The target was RimM from Clostridia, a ribosome maturation factor that helps assemble the small ribosomal subunit. The site lay toward the end of its chain, where several strands and their adjoining loops present a largely nonpolar surface bordered by charged residues.

Target sequence: MAKKPLLETGRIVNTHGINGEVKVQPWSDSPDFLLDFDKFYIDGQYMKVLSSRLHKDMVLILFEGVNNINDAMRLKNKVIFIDRNDVKLEEGSWFIQDAIGLPVYNTDGAEIGKLKDVLELPGGNVFVVQGETEHLIPSKGGFIKEVDIDGERIVVELIEGM

The starting design was a 90-residue minibinder: GGELREFRRERNRGRLDFHFVVGDDDIIIIPRLIDARDGRYTFVFTVFIFHDDGSPDIYPKIGRIVVPSPDAVDLLEARAWRVLRDVLAQ

Predicted starting complex, target first:
């Protein structure tokens, strides 16, 4: 499957303060990832980052040209993207978007379905795997054993009823 | 132990869940449709108890309710409260 050049990496969920900062919910388990970028693609154009910082489990970003709360409100609910080619992933890292649709196997080798979605829940993300039945697998707790994007395979440890 | 501090009915990527904060734990109760036939929709619930540290506690399939609509949110919510009590009694 061909990888897309733009990767969804978060969503602007609200404004922050009066000076144009926006609050971004990252789509990865590590919000620090967003701090490495000096631009994001939003609403058909690249927007340059003037500053970014962590705020709890979200990221506050000030974009060039977004100078007040009214400007920031215009960006609310927009999805932010990065160019795949601007990213150097650490060994063993992967993008959730690249994992969607991959076959998922239990540790005993049985294929249990495909990754349909990832739920962003308070306290932790949950993989939604659709096979003959639906499986909800938390990302915390050691249940996700392997995510191999190039090998097109995800391995999980199911417990009964999961 | 913990006292109930917060309850929210949420949708996460279109999926209904019931979020309870009990003490320091986030308890997420997710209704899952397991059978649908003419006018009867059977749900069970998955419960995640997310602690400040460590692995979550998981009740993968608990509770059961038959409702007349796949979007019977008020009935599912009422059942989720009973599921919460059952989980907290463990």
């Amino acid at each position: 499957m061909a990888k897309k050049p733009l990767l969804e990496t978060g969503r602007i969920v609200n404004t922050h303060g009066i000076n144009g900062e926006v609050k971004v919910q990252p789509w990865s388990d590590s919000p620090d990832f967003l701090l490495d970028f000096d631009k994001f693609y939003i609403d058909g154009q690249y927007m340059k980052v003037l500053s970014s910082r962590l705020h709890k489990d979200m990221v506050l970003i000030l974009f060039e040209g977004v100078n007040n709360i009214n400007d920031a409100m215009r960006l609310k609910n927009k999805v932010i993207f990065i160019d795949r080619n601007d990213v150097k992933l650490e060994e063993g890292s992967w993008f959730i978007q690249d994992a969607i649709g991959l076959p998922v196997y239990n540790t005993d080798g049985a294929e249990i379905g495909k990754l349909k979605d990832v739920l962003e829940l308070p306290g932790g993300n949950v993989f939604v795997v659709q096979g003959e039945t639906e499986h909800l697998i938390p990302s915390k707790g050691g249940f996700i054993k392997e995510v191999d994007i190039d090998g097109e395979r995800i391995v999980v440890e199911l417990i009964e009823g999961m | 132990g913990g006292e109930l501090r917060e309850f929210r009915r949420e949708r996460n990527r279109g999926r209904l869940d019931f979020h309870f904060v009990v003490g320091d734990d986030d308890i997420i109760i997710i209704p899952r449709l397991i059978d649908a036939r003419d006018g009867r929709y059977t749900f069970v619930f998955t419960v995640f108890i997310f602690h400040d540290d460590g692995s979550p506690d998981i009740y993968p399939k608990i509770g059961r309710i038959v409702v007349p609509s796949p979007d019977a949110v008020d009935l599912l919510e009422a059942r989720a409260w009973r599921v919460l009590r059952d989980v907290l009694a463990q």

All structures here were computed, and every change in binding reflects how a structure prediction rated the variant's interface, with nothing measured in the laboratory.

In the starting model, the binder's first three strands and a connecting loop met the target around D117 to P122, E134 and L136. Its fourth and fifth strands reached toward target G123, V126, P138, F143 and G161. Each mutant was made from, and compared with, the best design so far, called the incumbent. All substitutions were in the binder.

F50Y was predicted to destabilize the complex. Binder F50, on the fourth strand, had rested against target G123 and G124, whereas the tyrosine mutant could not be placed reliably. Glycines let a ring approach the backbone closely, so there may have been little room for an added hydroxyl.

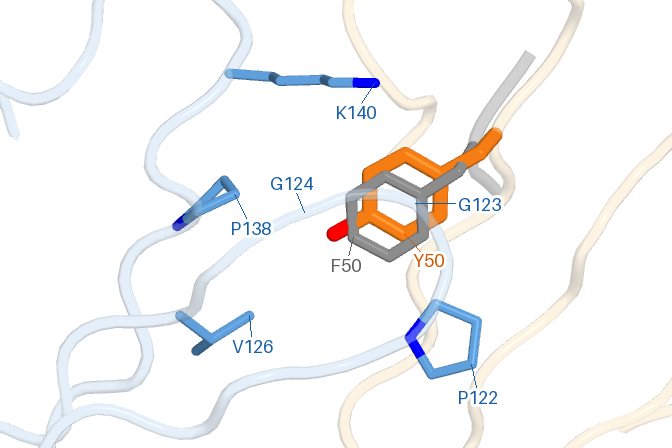
F50Y is shown near target G123 and G124, with the old side chain in gray, the new one in orange and target residues in blue. In every panel, a dashed line is a polar contact in that particular model; the text counts only contacts that most of the models share.

With I30R, predicted affinity fell steeply. The isoleucine on the binder's third strand had contacted target L136, and the arginine mutant had no dependable binding geometry. A long, charged side chain was probably a poor match for this leucine-rich surface.

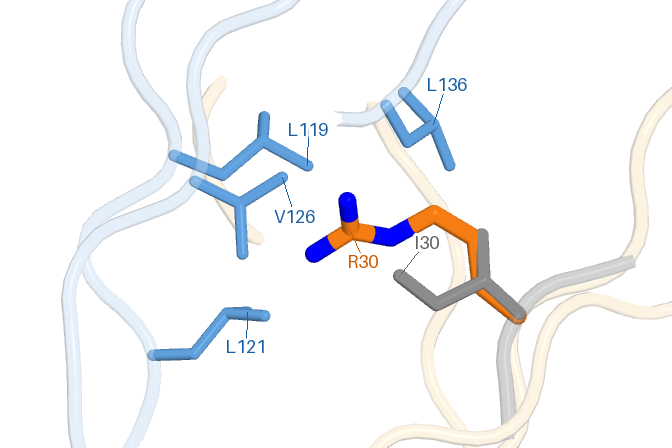
I30R is overlaid on the earlier design's pose, beside target L119, L121, V126 and L136.

P60H was also predicted to destabilize the complex greatly. Binder P60 had sat against target G161 from the fifth strand. The mutant's position was uncertain, so the cause can only be inferred: histidine is bulkier, and it gives up the backbone restraint of the proline ring.

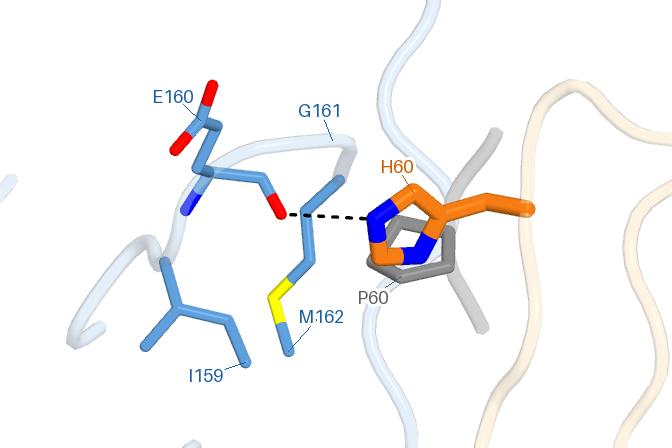
P60H is shown with target I159, E160, G161 and M162.

D17Y raised predicted affinity sharply, and this mutant became the incumbent. The aspartate on the second strand had only grazed target L121, while the tyrosine lay against both L121 and P122. Trading a short, charged group for a broad ring plausibly covered these nonpolar side chains much better. Elsewhere, binder D26 gained contact with target G123 and binder I58 with target I159, while binder N12 lost target L119 and binder I28 lost target L121.

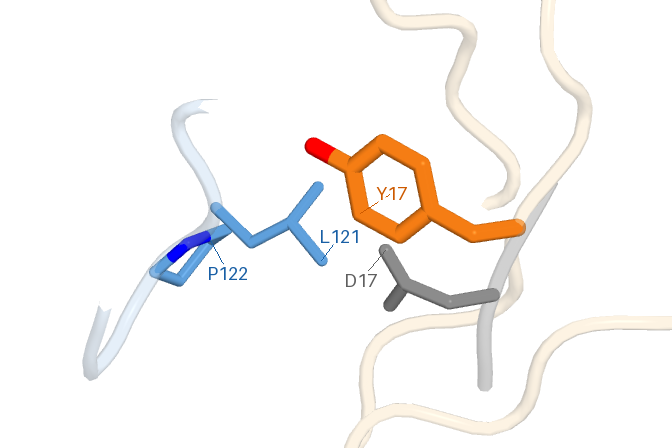
D17Y is shown beside target L121 and P122.

Together, R15Y and F48W were predicted to be strongly destabilizing. On the second strand, binder R15 had touched target L119 and formed a salt bridge with E134. Tyrosine kept L119 and reached V128, but met E134 with packing and a hydrogen bond in place of the charge pair. On the fourth strand, tryptophan touched the same target residues as phenylalanine: V126, L136 and P138. Contacts also shifted elsewhere, with binder D26 leaving target P122 and G123. The lost charge, the extra bulk or both could have been responsible.

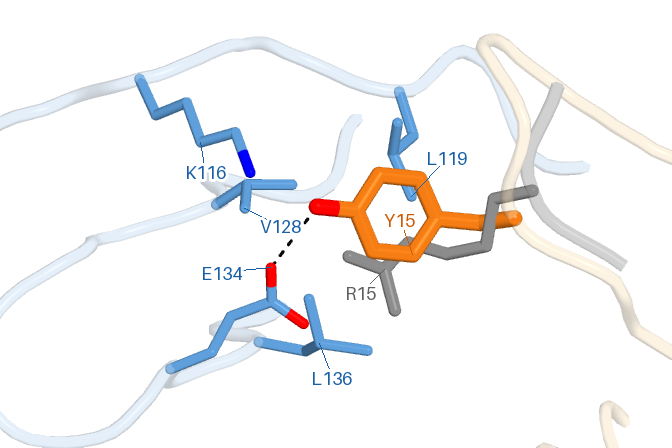
R15Y is shown among target L119, V128, E134 and L136.

Predicted affinity fell with R15K as well. Lysine preserved the contact with target L119 and the salt bridge with E134, and even added L136, so the contacts did not explain the decline. Arginine's flat, spread-out charged group may simply have fitted better than lysine's compact tip.

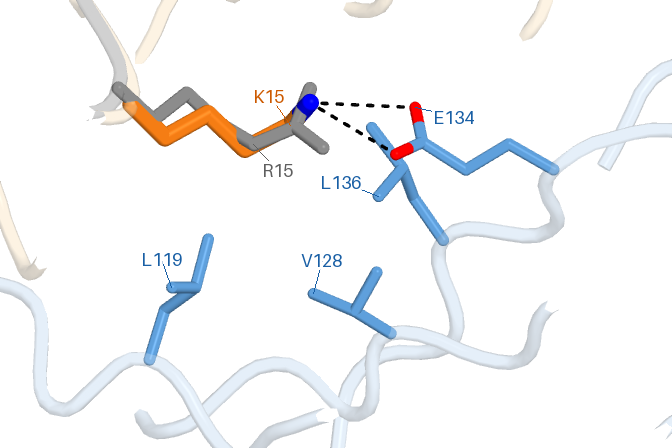
R15K is shown with target L119, V128, E134 and L136.

F50T brought a large drop in predicted affinity. In the incumbent, the binder's ring spanned target G123, G124 and P138. Threonine reached only G123, although it formed a hydrogen bond to that residue's backbone. Binder D26 also lost target P122 and G123, and binder P56 lost target P138. A new hydrogen bond apparently could not replace the ring's broad coverage, and with tyrosine also disfavored, the position seemed to suit an unadorned aromatic ring.

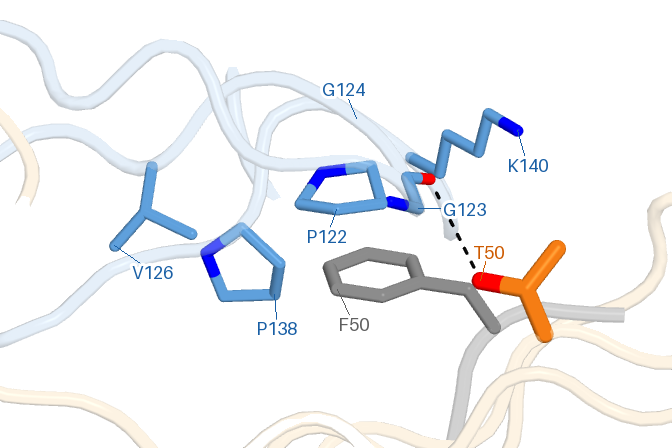
F50T is shown near target G123, G124 and P138.

R13N left predicted affinity about level, and the incumbent stayed. This binder loop residue exchanged a salt bridge with target D117 for a hydrogen bond to the same partner, while binder N12 regained target L119. A neutral polar link seemed sufficient here.

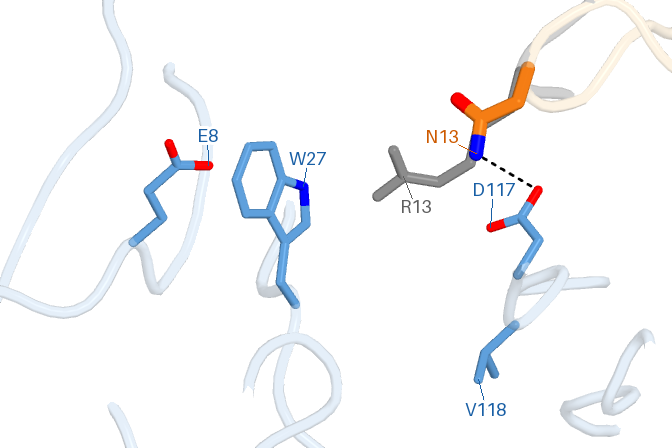
R13N is shown with target W27, D117 and V118.

I58S was predicted to destabilize the complex severely. From the fifth strand, the isoleucine had nestled among target P138, F143 and I159. Serine made no lasting contact, and binder P60 also parted from target I159. The small, polar side chain probably left this hydrophobic patch uncovered.

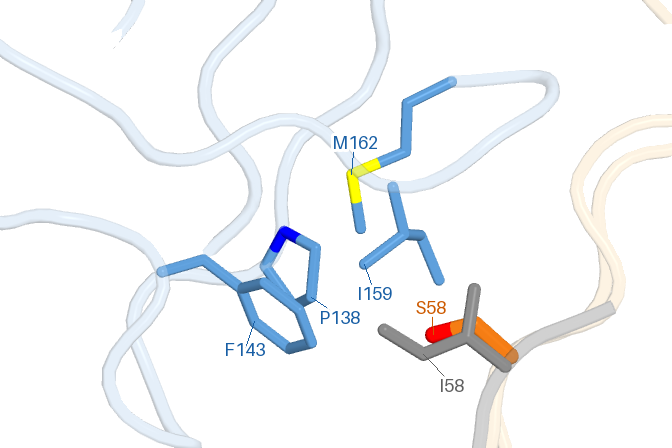
I58S is shown among target P138, F143, I159 and M162.

I28V made little difference to predicted stability and was not kept. The third-strand isoleucine had leaned on target P122, whereas valine only skimmed L121 and P122, and binder N12 lost target L121. Close packing at position 28 therefore appeared to contribute little.

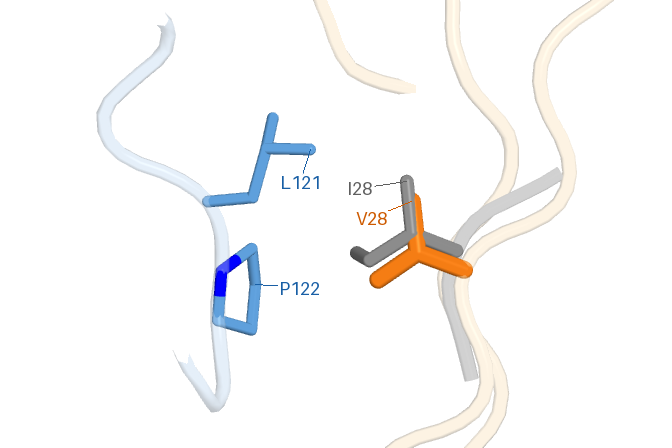
I28V is shown beside target L121 and P122.

Predicted affinity held steady with D26H, so the aspartate remained. Both side chains touched target P122 and G123 from the third strand, although binder P60 lost target I159 in the mutant. The similar result suggested that this contact did not depend on a negative charge.

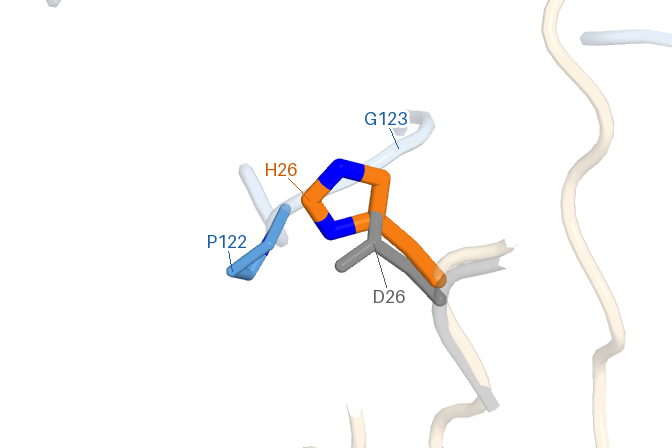
D26H is shown next to target P122 and G123.

Y17R sent predicted affinity down sharply. The binder's tyrosine had covered target L121 and P122, and with arginine no trustworthy arrangement of the complex emerged. Side chains of either charge had now fared far worse than tyrosine here, which suggested that the ring itself mattered, beyond the removal of the original aspartate.

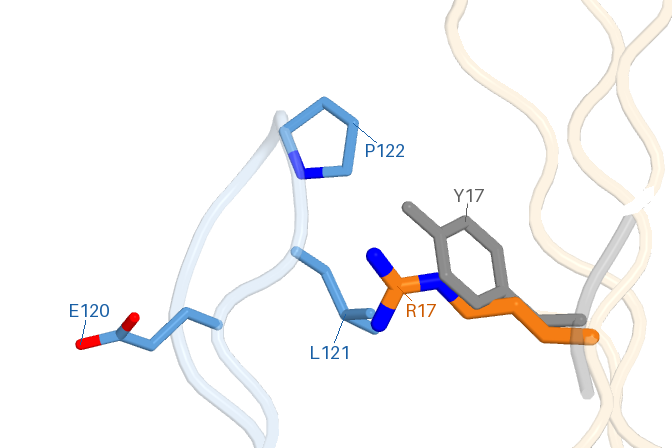
Y17R is shown with target E120, L121 and P122.

R13F was predicted to destabilize the complex. The binder loop lost its salt bridge with target D117, phenylalanine found no consistent partner, and binder P60 lost target I159. Read alongside the tolerated asparagine, this pointed to a need for a side chain able to donate a hydrogen bond to the target's aspartate.

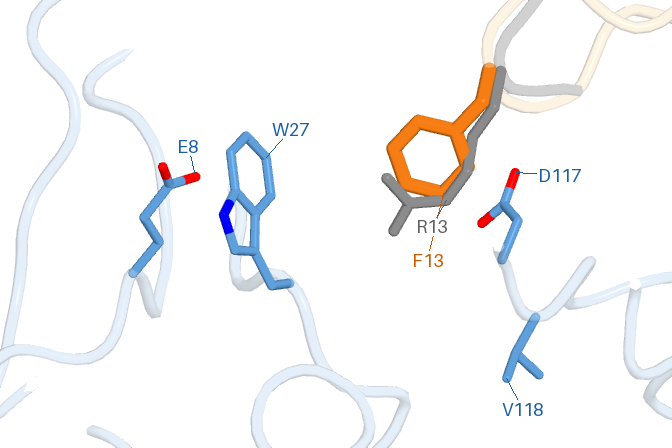
R13F is shown near target W27, D117 and V118.

The double mutant P56Q and K61H showed a large fall in predicted affinity. On the fifth strand, glutamine retained proline's contacts with target P138 and K140 and added a hydrogen bond to the K140 backbone. Histidine, like the lysine before it, merely brushed target G161. The losses lay elsewhere: binder N12, D26 and I58 separated from target L121, G123 and I159, respectively. The binder may have settled differently, but neither substitution could be blamed alone.

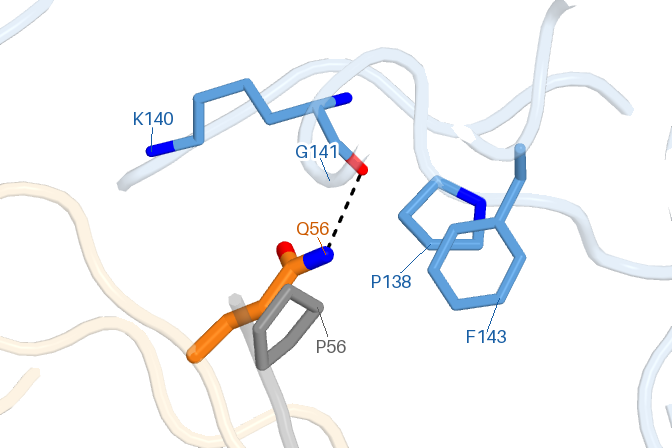
P56Q is shown with target P138, K140, G141 and F143.

H19K was predicted to be highly destabilizing. Both residues contacted target P122 from the second strand, and the loss of binder D26's contact with that proline hardly accounted for so large an effect. One possibility is that histidine's flat ring fitted against proline better than a flexible, charged chain did.

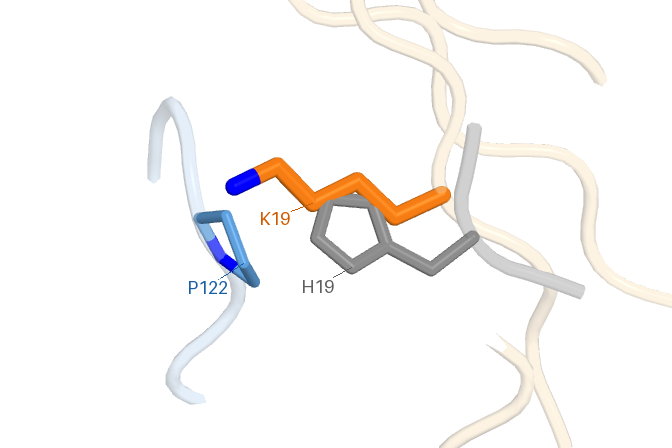
H19K is shown beside target P122.

With P56V and I58V together, predicted affinity rose, and both substitutions passed into the new incumbent. Binder V56 kept target P138 and K140 and added G141. Binder V58 kept target F143 and I159 while trading P138 for M162. Valine favors strand geometry and, unlike the serine tried at position 58, remains nonpolar, so the pair may have seated the fifth strand better. Their separate contributions were unknown.

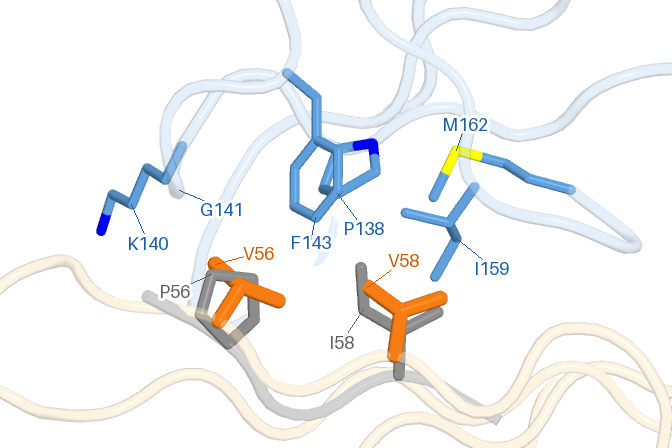
P56V and I58V are shown with target P138, K140, G141, F143, I159 and M162.

I30F left predicted stability essentially unchanged and was not carried forward. Phenylalanine extended the isoleucine's contact with target L136 to L119 and L121, and binder R32 gained hydrogen bonds to the backbone of target G161 and M162. However, binder Y17 and I28 both lost target P122. The gains and losses may have cancelled, a reminder to inspect the neighbors whenever a side chain grows.

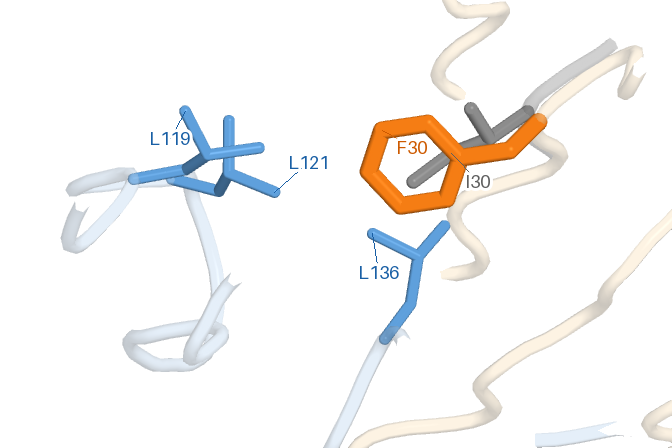
I30F is shown among target L119, L121 and L136.

R32Q was predicted to stabilize the complex, and the mutant replaced the incumbent. The third-strand arginine had touched target L136 and hydrogen bonded to the E134 backbone, but its salt bridge from the starting model was already absent. Glutamine kept both contacts and added a hydrogen bond to the E134 side chain. Binder K61 also bonded to the target E134 backbone and binder R15 regained target L119, while a backbone hydrogen bond between binder G54 and target G141 disappeared, as did binder P60's contact with target I159. The shorter amide plausibly allowed a better polar fit around the target's glutamate.

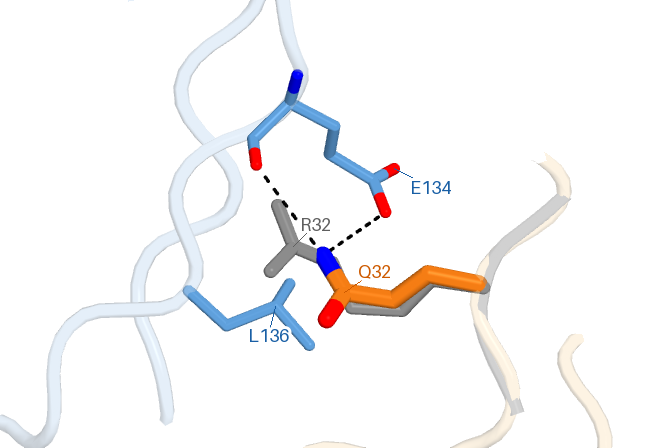
R32Q is shown with target E134 and L136, with the old binder overlaid on the new pose.

The best design overall carried D17Y, R32Q, P56V and I58V. Its interface was modelled with confidence, and its predicted affinity stood far above that of the starting design.

Final sequence: GGELREFRRERNRGRLYFHFVVGDDDIIIIPQLIDARDGRYTFVFTVFIFHDDGSVDVYPKIGRIVVPSPDAVDLLEARAWRVLRDVLAQ

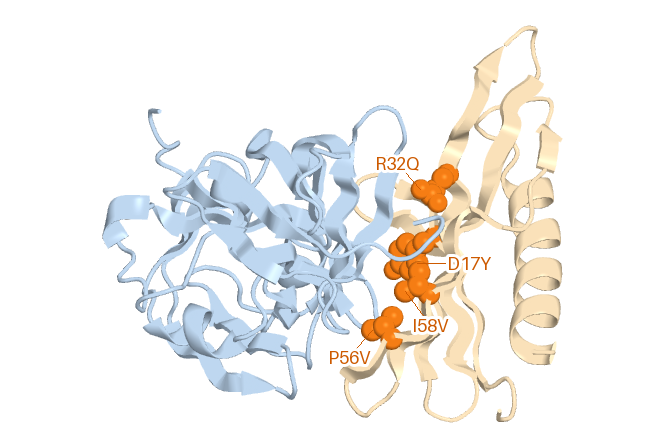
The whole final complex is shown with the target in pale blue, the binder in pale orange and the side chains that differ from the start as orange spheres.

Against this target, the predictions favored a sheet that laid rings over the stretch from target L121 to G124. That meant tyrosine at binder position 17, the source of the largest predicted gain, along with histidine at 19 and phenylalanine at 50. Nonpolar side chains suited the neighboring surface: isoleucine or phenylalanine at binder position 30 against target L136, valines together at 56 and 58 around target P138 and F143, and proline at 60 against target G161. Binder F48 covered target V126, L136 and P138, although it was never varied alone.

At the acidic border, the predictions favored arginine at binder position 15 and glutamine at 32 for target E134, and either arginine or asparagine at 13 for target D117. Binder positions 26 and 28 tolerated the substitutions tried. The predictions argued against charged side chains at 17, 19 and 30, small polar ones at 50 and 58, tyrosine at 50, histidine at 60 and a nonpolar ring at 13. Even lysine for arginine at 15 was disfavored, as were the pairs R15Y with F48W and P56Q with K61H. An added hydrogen bond accompanied higher predicted affinity only where the surrounding packing largely survived.